The target was the CRISPR-associated endoribonuclease Cas2 from Thermovibrio ammonificans.

Target sequence: MMYLITYDISNDKTRTKVADILEKFGKRVQFSCFEVECTEKELSELFKRIDKLINKQTDHVIAYPLTKNSLKGETAICGKREEKTPPM

Starting minibinder sequence: GVRIERIAYNPFGNRSQMVIFYEEDGVDRTLVLAYNPSYSAEEYLRDLRRDVLFVEANPSLREAVRRYSPKLYRRLMEIVRKGKKLLGLQ

This is the structural model for those sequences.
């Protein structure tokens, strides 16, 4: 399955390490954003590696599953998610 | 033109990220915009120059960014103005 993986990581060294890992799995398509084709199991293993590197208080990494016919859903894998209300 | 299909807005502390899923000429595309007060204008211009200019050039994208994140919108427009002056992005 194709995933869009985005990240916001404060520490420069950590950000570089995460980008280096993602380069091995997929292609950078925008700033802090990769497209990765992998299985759900491979995605889980990838995010376990990333989770060990990030600071959960300041960072987040999110995978969005991409399908041919819809762009819906998200997987918030790393970092604290605040309860959010969409802006009006 | 550009047709917005979905927006995912992710606030996290004093930072945020906005993922815009859109269609252009029958092709599905994505645009990721980040607000991070720790990023300098130079970092934004180096890494996001094309995306920032694309947003500025498309009214529907500008309005979406403004509506979902006024802070991100103001930062991007400030960077566009400074970038055009400093880097010749005219």
């Amino acid at each position: 399955m194709m995933y869009l993986i985005t990240y916001d990581i404060s520490n420069d060294k950590t950000r570089t390490k995460v980008a280096d890992i993602l380069e091995k799995f997929g292609k950078r398509v925008q700033f802090s954003c990769f497209e990765v084709e992998c299985t759900e199991k491979e995605l889980s293993e990838l995010f376990k590696r990333i989770d060990k590197l990030i600071n959960k208080q300041t960072d987040h990494v999110i995978a969005y599953p991409l399908t041919k016919n819809s762009l819906k859903g998200e997987t918030a894998i790393c970092g604290k998610r605040e309860e959010k209300t969409p802006p009006m | 033109g550009v047709r917005i299909e979905r927006i995912a807005y992710n606030p996290f502390g004093n930072r945020s990220q906005m993922v815009i899923f859109y269609e252009e000429d029958g092709v599905d595309r994505t645009l990721v915009l980040a607000y991070n007060p720790s990023y300098s204008a130079e970092e934004y211009l180096r890494d996001l120059r094309r995306d920032v200019l694309f947003v500025e050039a498309n009214p529907s994208l500008r309005e979406a960014v403004r509506r979902y994140s006024p802070k991100l919108y103001r930062r991007l427009m400030e960077i566009v103005r400074k970038g055009k002056k400093l880097l010749g992005l005219q």

All structures and binding outcomes described here were computational predictions, and none was measured experimentally.

The V27E mutant ranked about level with the starting design, which remained the incumbent. The starting design had no reliable placement on the target, and the glutamate introduced into the binder's third strand found no consistent partner there.

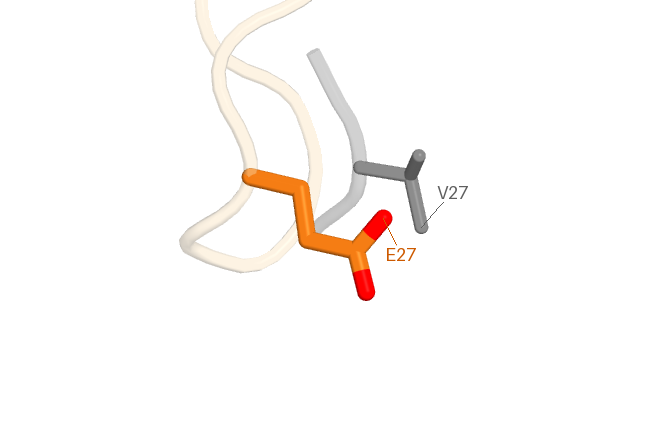
V27E, with no target residue near enough to draw; close-ups show the old side chain in gray, the new one in orange and target residues in blue. Here and below, any dashes link polar atoms that lie close in one sampled model; the text goes by what most predictions agree on, which may be fewer bonds.

L31P gave a poorer predicted binder. Neither design docked convincingly, so contacts could not explain the difference. Proline lacks a backbone amide hydrogen and may have disrupted the binder's third strand.

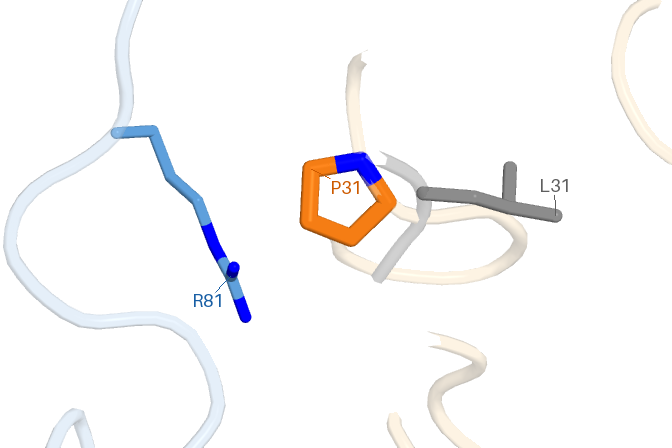
L31P and target R81.

The R15K mutant ranked lower. The substitution kept a positive charge on the binder's second strand but gave up arginine's broader hydrogen-bonding group. With both poses uncertain, no particular lost contact could be identified.

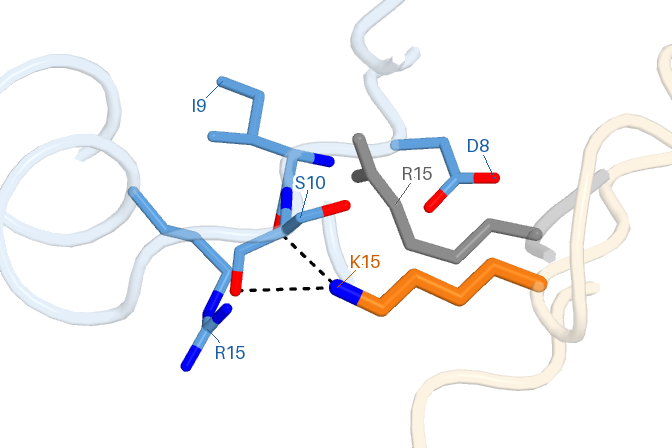
R15K with target D8, I9, S10 and R15.

For V19M, the predicted effect was negative. A longer, flexible side chain replaced a branched one well suited to the binder's second strand, although the unresolved binding mode left the cause open.

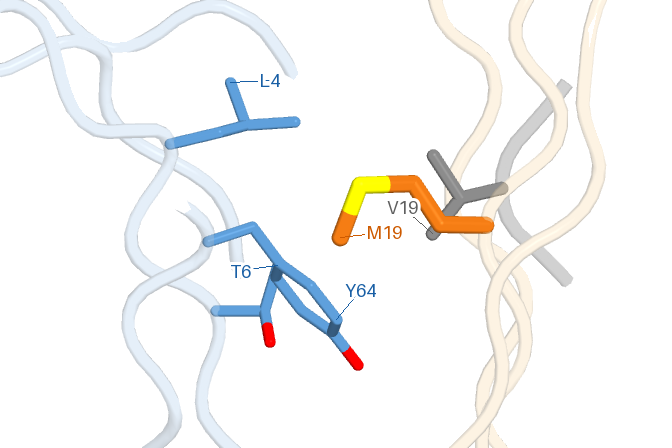
V19M with target L4, T6 and Y64.

N36Q was predicted to destabilize the complex. It extended an amide side chain in a binder loop by one methylene group. Neither version had a dependable pose from which to judge why length mattered.

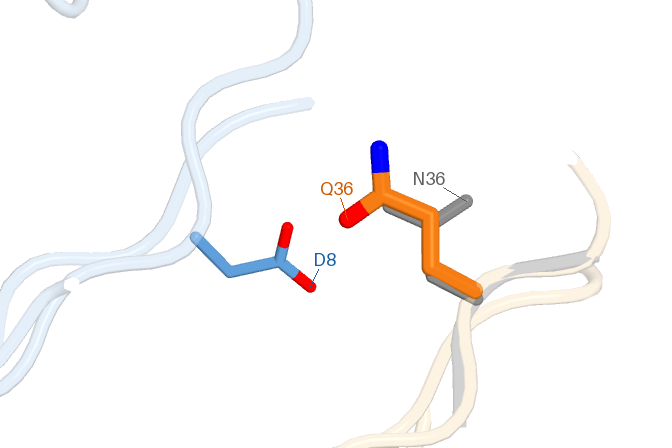
N36Q and target D8.

The R67Y mutant ranked far higher and became the incumbent. The complex now had a defined pose, yet Y67, in the binder's second helix, made no persistent contact with the target. The benefit was therefore probably indirect, perhaps through better packing of the aromatic ring within the binder.

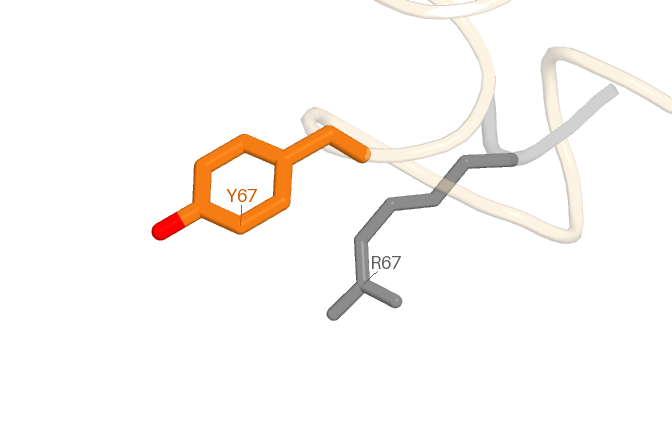
R67Y, with no target residue near enough to draw.

A8P, made like the following mutants on the R67Y background, was predicted to destabilize the complex severely. A8, in the binder's first strand, had packed against target Y64, whereas the proline mutant could not be placed reliably. Proline may have distorted the strand that presented this small side chain to the aromatic ring.

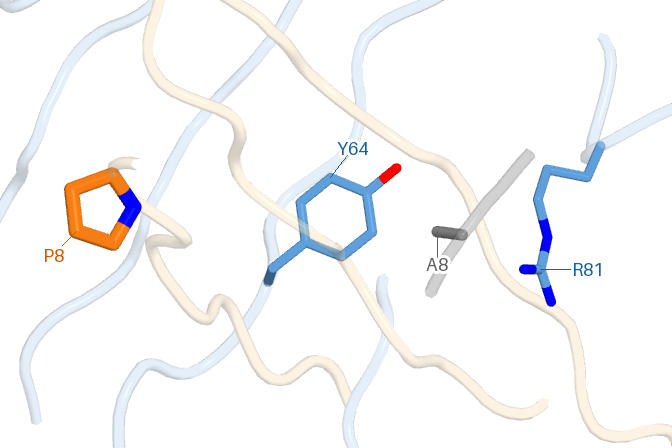
A8P with target Y64 and R81.

Y39F produced a much poorer predicted binder. From a binder loop, Y39 had formed hydrogen bonds with target D8 and the backbone of target I9 while packing against target R15 and F31. Phenylalanine retained the ring, but the pose became uncertain, suggesting that the hydroxyl group was needed to anchor the loop.

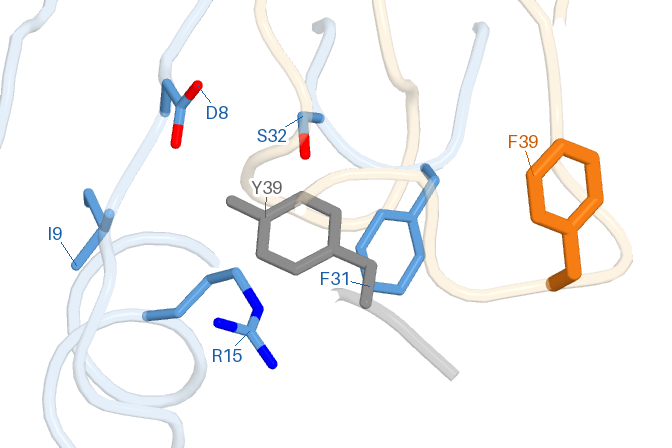
Y39F with target D8, I9, R15, F31 and S32.

The predicted effect of A41E was strongly negative. The binder's loop residue A41 had rested against target F31, and no clear docking arrangement survived its replacement. A larger, charged side chain was probably a poor fit against this nonpolar ring.

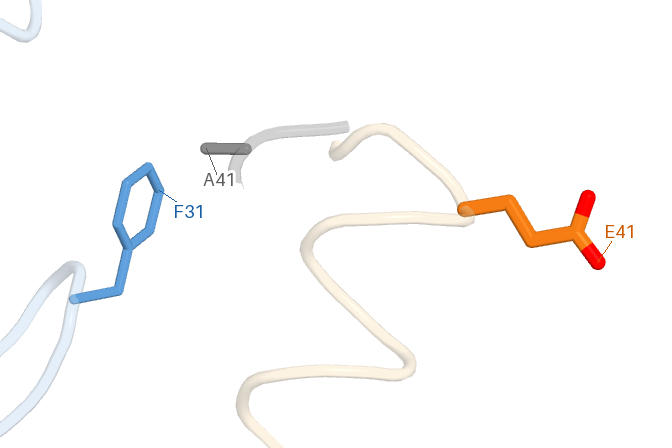
A41E and target F31.

The F12Y mutant ranked far lower. F12, in the binder's first strand, had packed against target T58 and H60, while the tyrosine version lacked a trustworthy pose. The added hydroxyl may have crowded the site or been buried without a hydrogen-bonding partner.

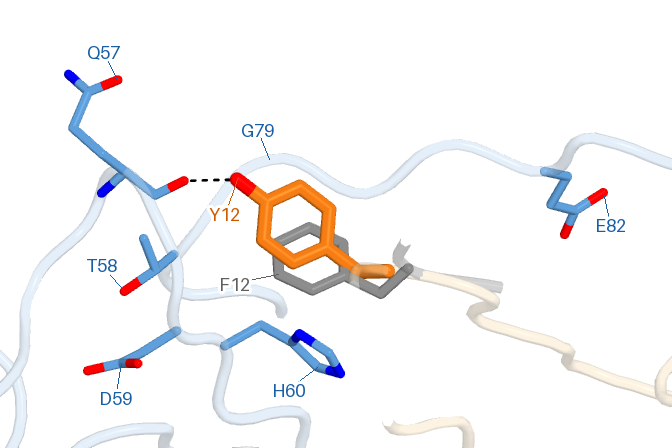
F12Y with target Q57, T58, D59, H60, G79 and E82.

R6K left the ranking essentially unchanged and was not retained. R6, in the binder's first strand, had only grazed target Y64, S70 and L71, and lysine kept a light contact with Y64. Either basic residue appeared adequate at this peripheral position.

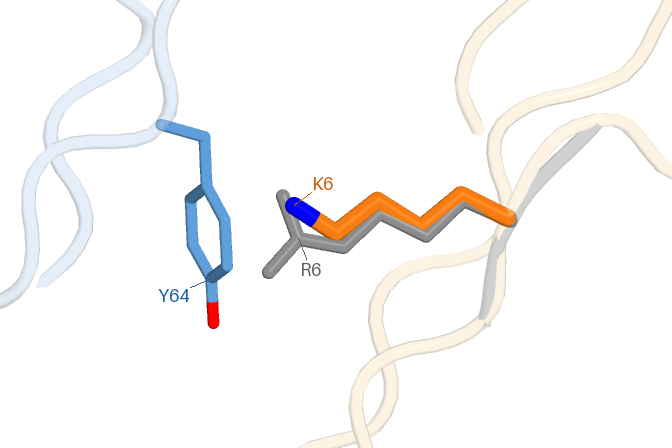
R6K and target Y64.

With V32Q, the design became a much poorer predicted binder. V32, in the binder's third strand, had packed against target Q30 and hydrogen-bonded to it through the backbone. The mutant had no well-defined pose. Glutamine could in principle make the same backbone bond, so the loss of valine's compact, nonpolar shape was the likelier cause.

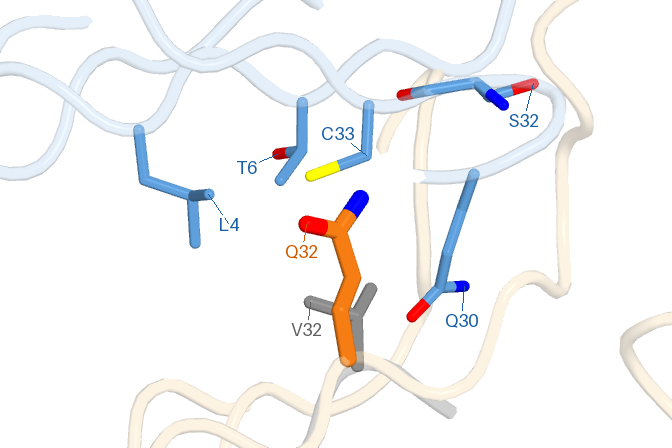
V32Q with target L4, T6, Q30, S32 and C33.

Y39M was predicted to destabilize the complex greatly, and the pose again became unreliable. Methionine offered neither a ring to pack against target R15 and F31 nor a hydroxyl to bond with target D8 and I9. Together with Y39F, this suggested that hydrophobic bulk alone was insufficient in this part of the binder loop.

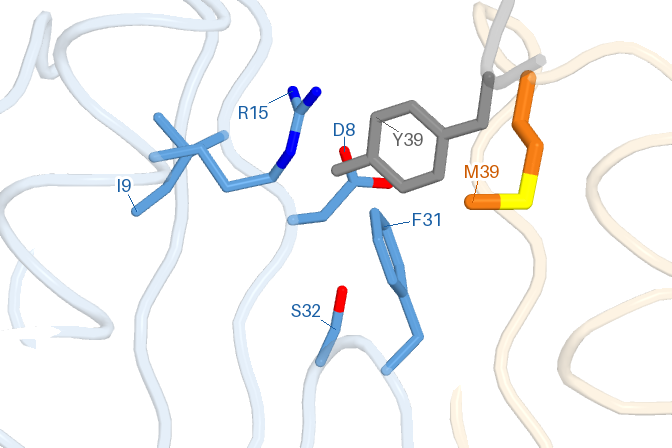
Y39M with target D8, I9, R15, F31 and S32.

The E43L mutant ranked far below the incumbent. E43, in the binder's first helix, had merely brushed target F31, yet the leucine version no longer docked convincingly. So light a contact did not account for so large an effect.

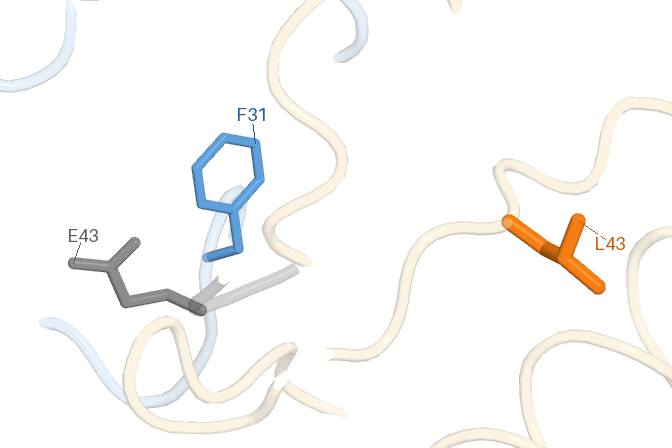
E43L and target F31.

D51N was predicted to stabilize the complex, and R67Y/D51N became the incumbent. D51, in the binder's first helix, had made only marginal contact with target Q30, whereas N51 formed a hydrogen bond with it. Asparagine is similar in size to aspartate but is neutral and can both donate and accept hydrogen bonds, which probably made it a better partner for the glutamine.

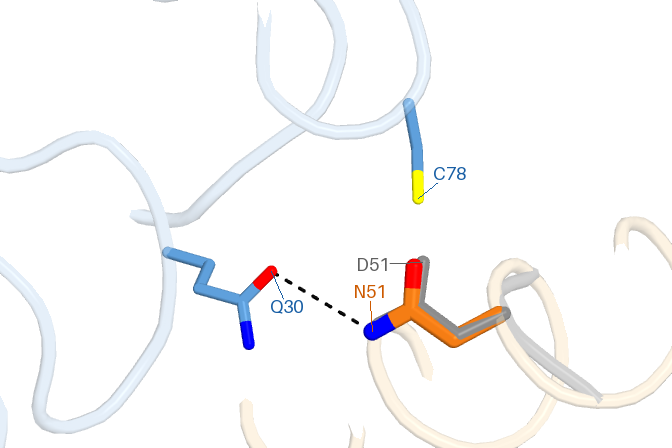
D51N with target Q30 and C78.

Adding R29Y to this double mutant had a strongly negative predicted effect. R29, in the binder's third strand, had lain just within reach of target A76, and the tyrosine mutant had no credible placement. The original contact offered little explanation, although arginine's charge or flexibility may have mattered.

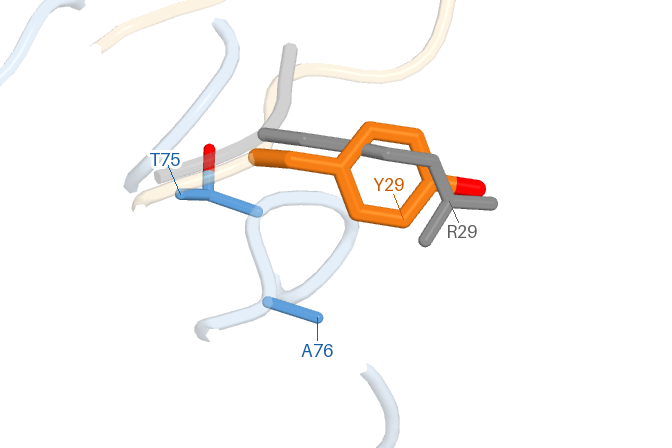
R29Y with target T75 and A76.

The A34L mutant ranked about the same as the incumbent and was not carried forward. A34, in the binder's third strand, had no consistent target contact, while leucine lightly touched target Y7, F31 and S32. The pose shifted, and binder V32 gained packing against target C33. The larger side chain was thus accommodated, but the additional contacts brought no clear predicted benefit.

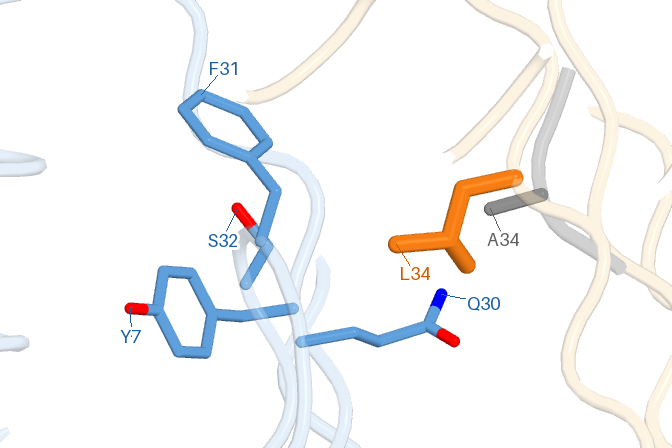
A34L with target Y7, Q30, F31 and S32.

D47V yielded a far poorer predicted binder. D47, in the binder's first helix, had packed against target Q30 and hydrogen-bonded to the backbone of target F31, whereas valine only packed against F31. As the pose shifted, binder F21 lost its packing with target L4, binder Y39 its bond to the target I9 backbone, and binder A41 its packing with target F31. Binder F21 and R6 instead engaged target L71, through packing and a backbone hydrogen bond respectively, but R6 also approached the like-charged target R81. The aspartate's hydrogen bond had probably helped hold the binder in register.

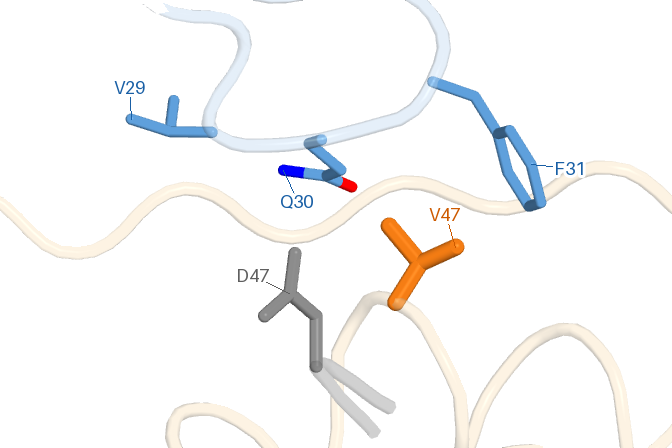
D47V with target V29, Q30 and F31.

E43K was predicted to destabilize the complex markedly. In place of the binder glutamate's glancing contact with target F31, there was no dependable pose at all. Both leucine and lysine removed the negative charge, which may have supported the binder's first helix or its electrostatic match to the target, though the contacts did not establish this.

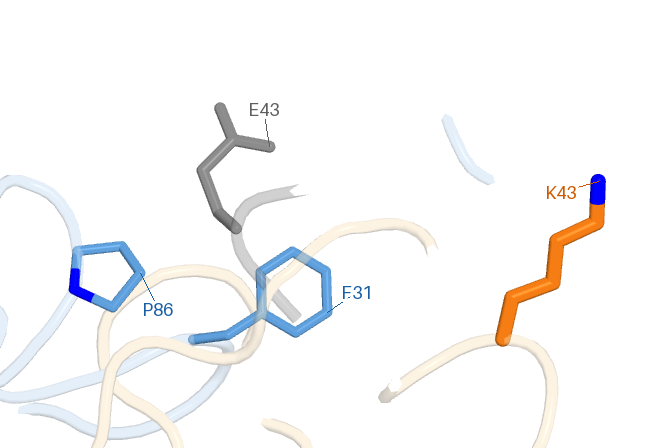
E43K with target F31 and P86.

The best design overall was R67Y/D51N, which ranked far higher than the starting design and had a confidently predicted interface.

Final minibinder sequence: GVRIERIAYNPFGNRSQMVIFYEEDGVDRTLVLAYNPSYSAEEYLRDLRRNVLFVEANPSLREAVRYYSPKLYRRLMEIVRKGKKLLGLQ

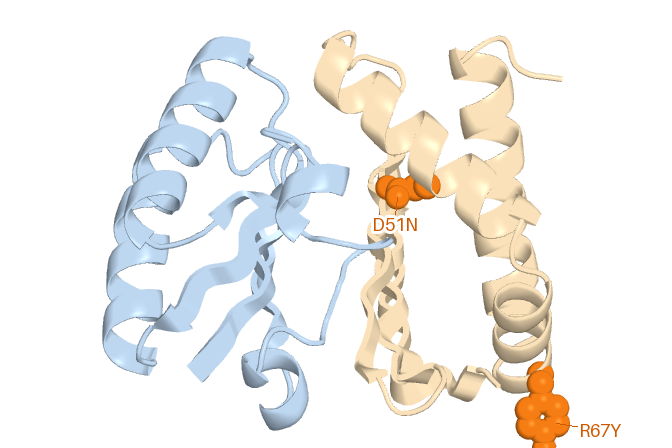
The final complex, with the target in pale blue, the binder in pale orange and the side chains that differ from the start as orange spheres.

The predictions favored a binder that covered the target's strands with nonpolar side chains and secured the neighboring sites with precise hydrogen bonds. Binder A8, V19 and F21 packed against target Y64, with F21 also reaching target L4 and L66, while binder F12 lay against target H60. Binder N10 packed against target I62 and bonded to Y64, and binder Q17 bonded to target T6. Along the binder's third strand, T30 formed a backbone-to-backbone hydrogen bond with target C78, L31 packed against the same residue, and V27 contacted target E74. Several of these positions, including N10, Q17 and T30, were never mutated, so their importance was inferred from the model alone.

Around target D8, the predictions favored polar groups of the right shape and reach. Binder R15 formed a salt bridge with D8 and bonded to the target T58 backbone, while binder N36 and Y39 each hydrogen-bonded to D8. Tyrosine at position 39 supplied both a hydroxyl and a ring, and even the conservative R15K and N36Q mutations ranked lower on the starting background.

Target Q30 and F31 formed the other focus. Q30 was best served by a compact valine at binder position 32 and hydrogen-bonding partners at R50 and N51. F31 was surrounded by binder Y39, Y44 and the small A41, with binder D47 bonding to its backbone. The predictions also favored keeping Y67, E43 and R29 in the binder, although direct target contacts did not explain their value.

The changes to avoid, on these predictions, were prolines in the binder's strands, larger or more polar groups at its closely packed positions 12, 32 and 41, methionine at position 19, and nonpolar replacements for the hydrogen-bonding side chains at positions 39 and 47.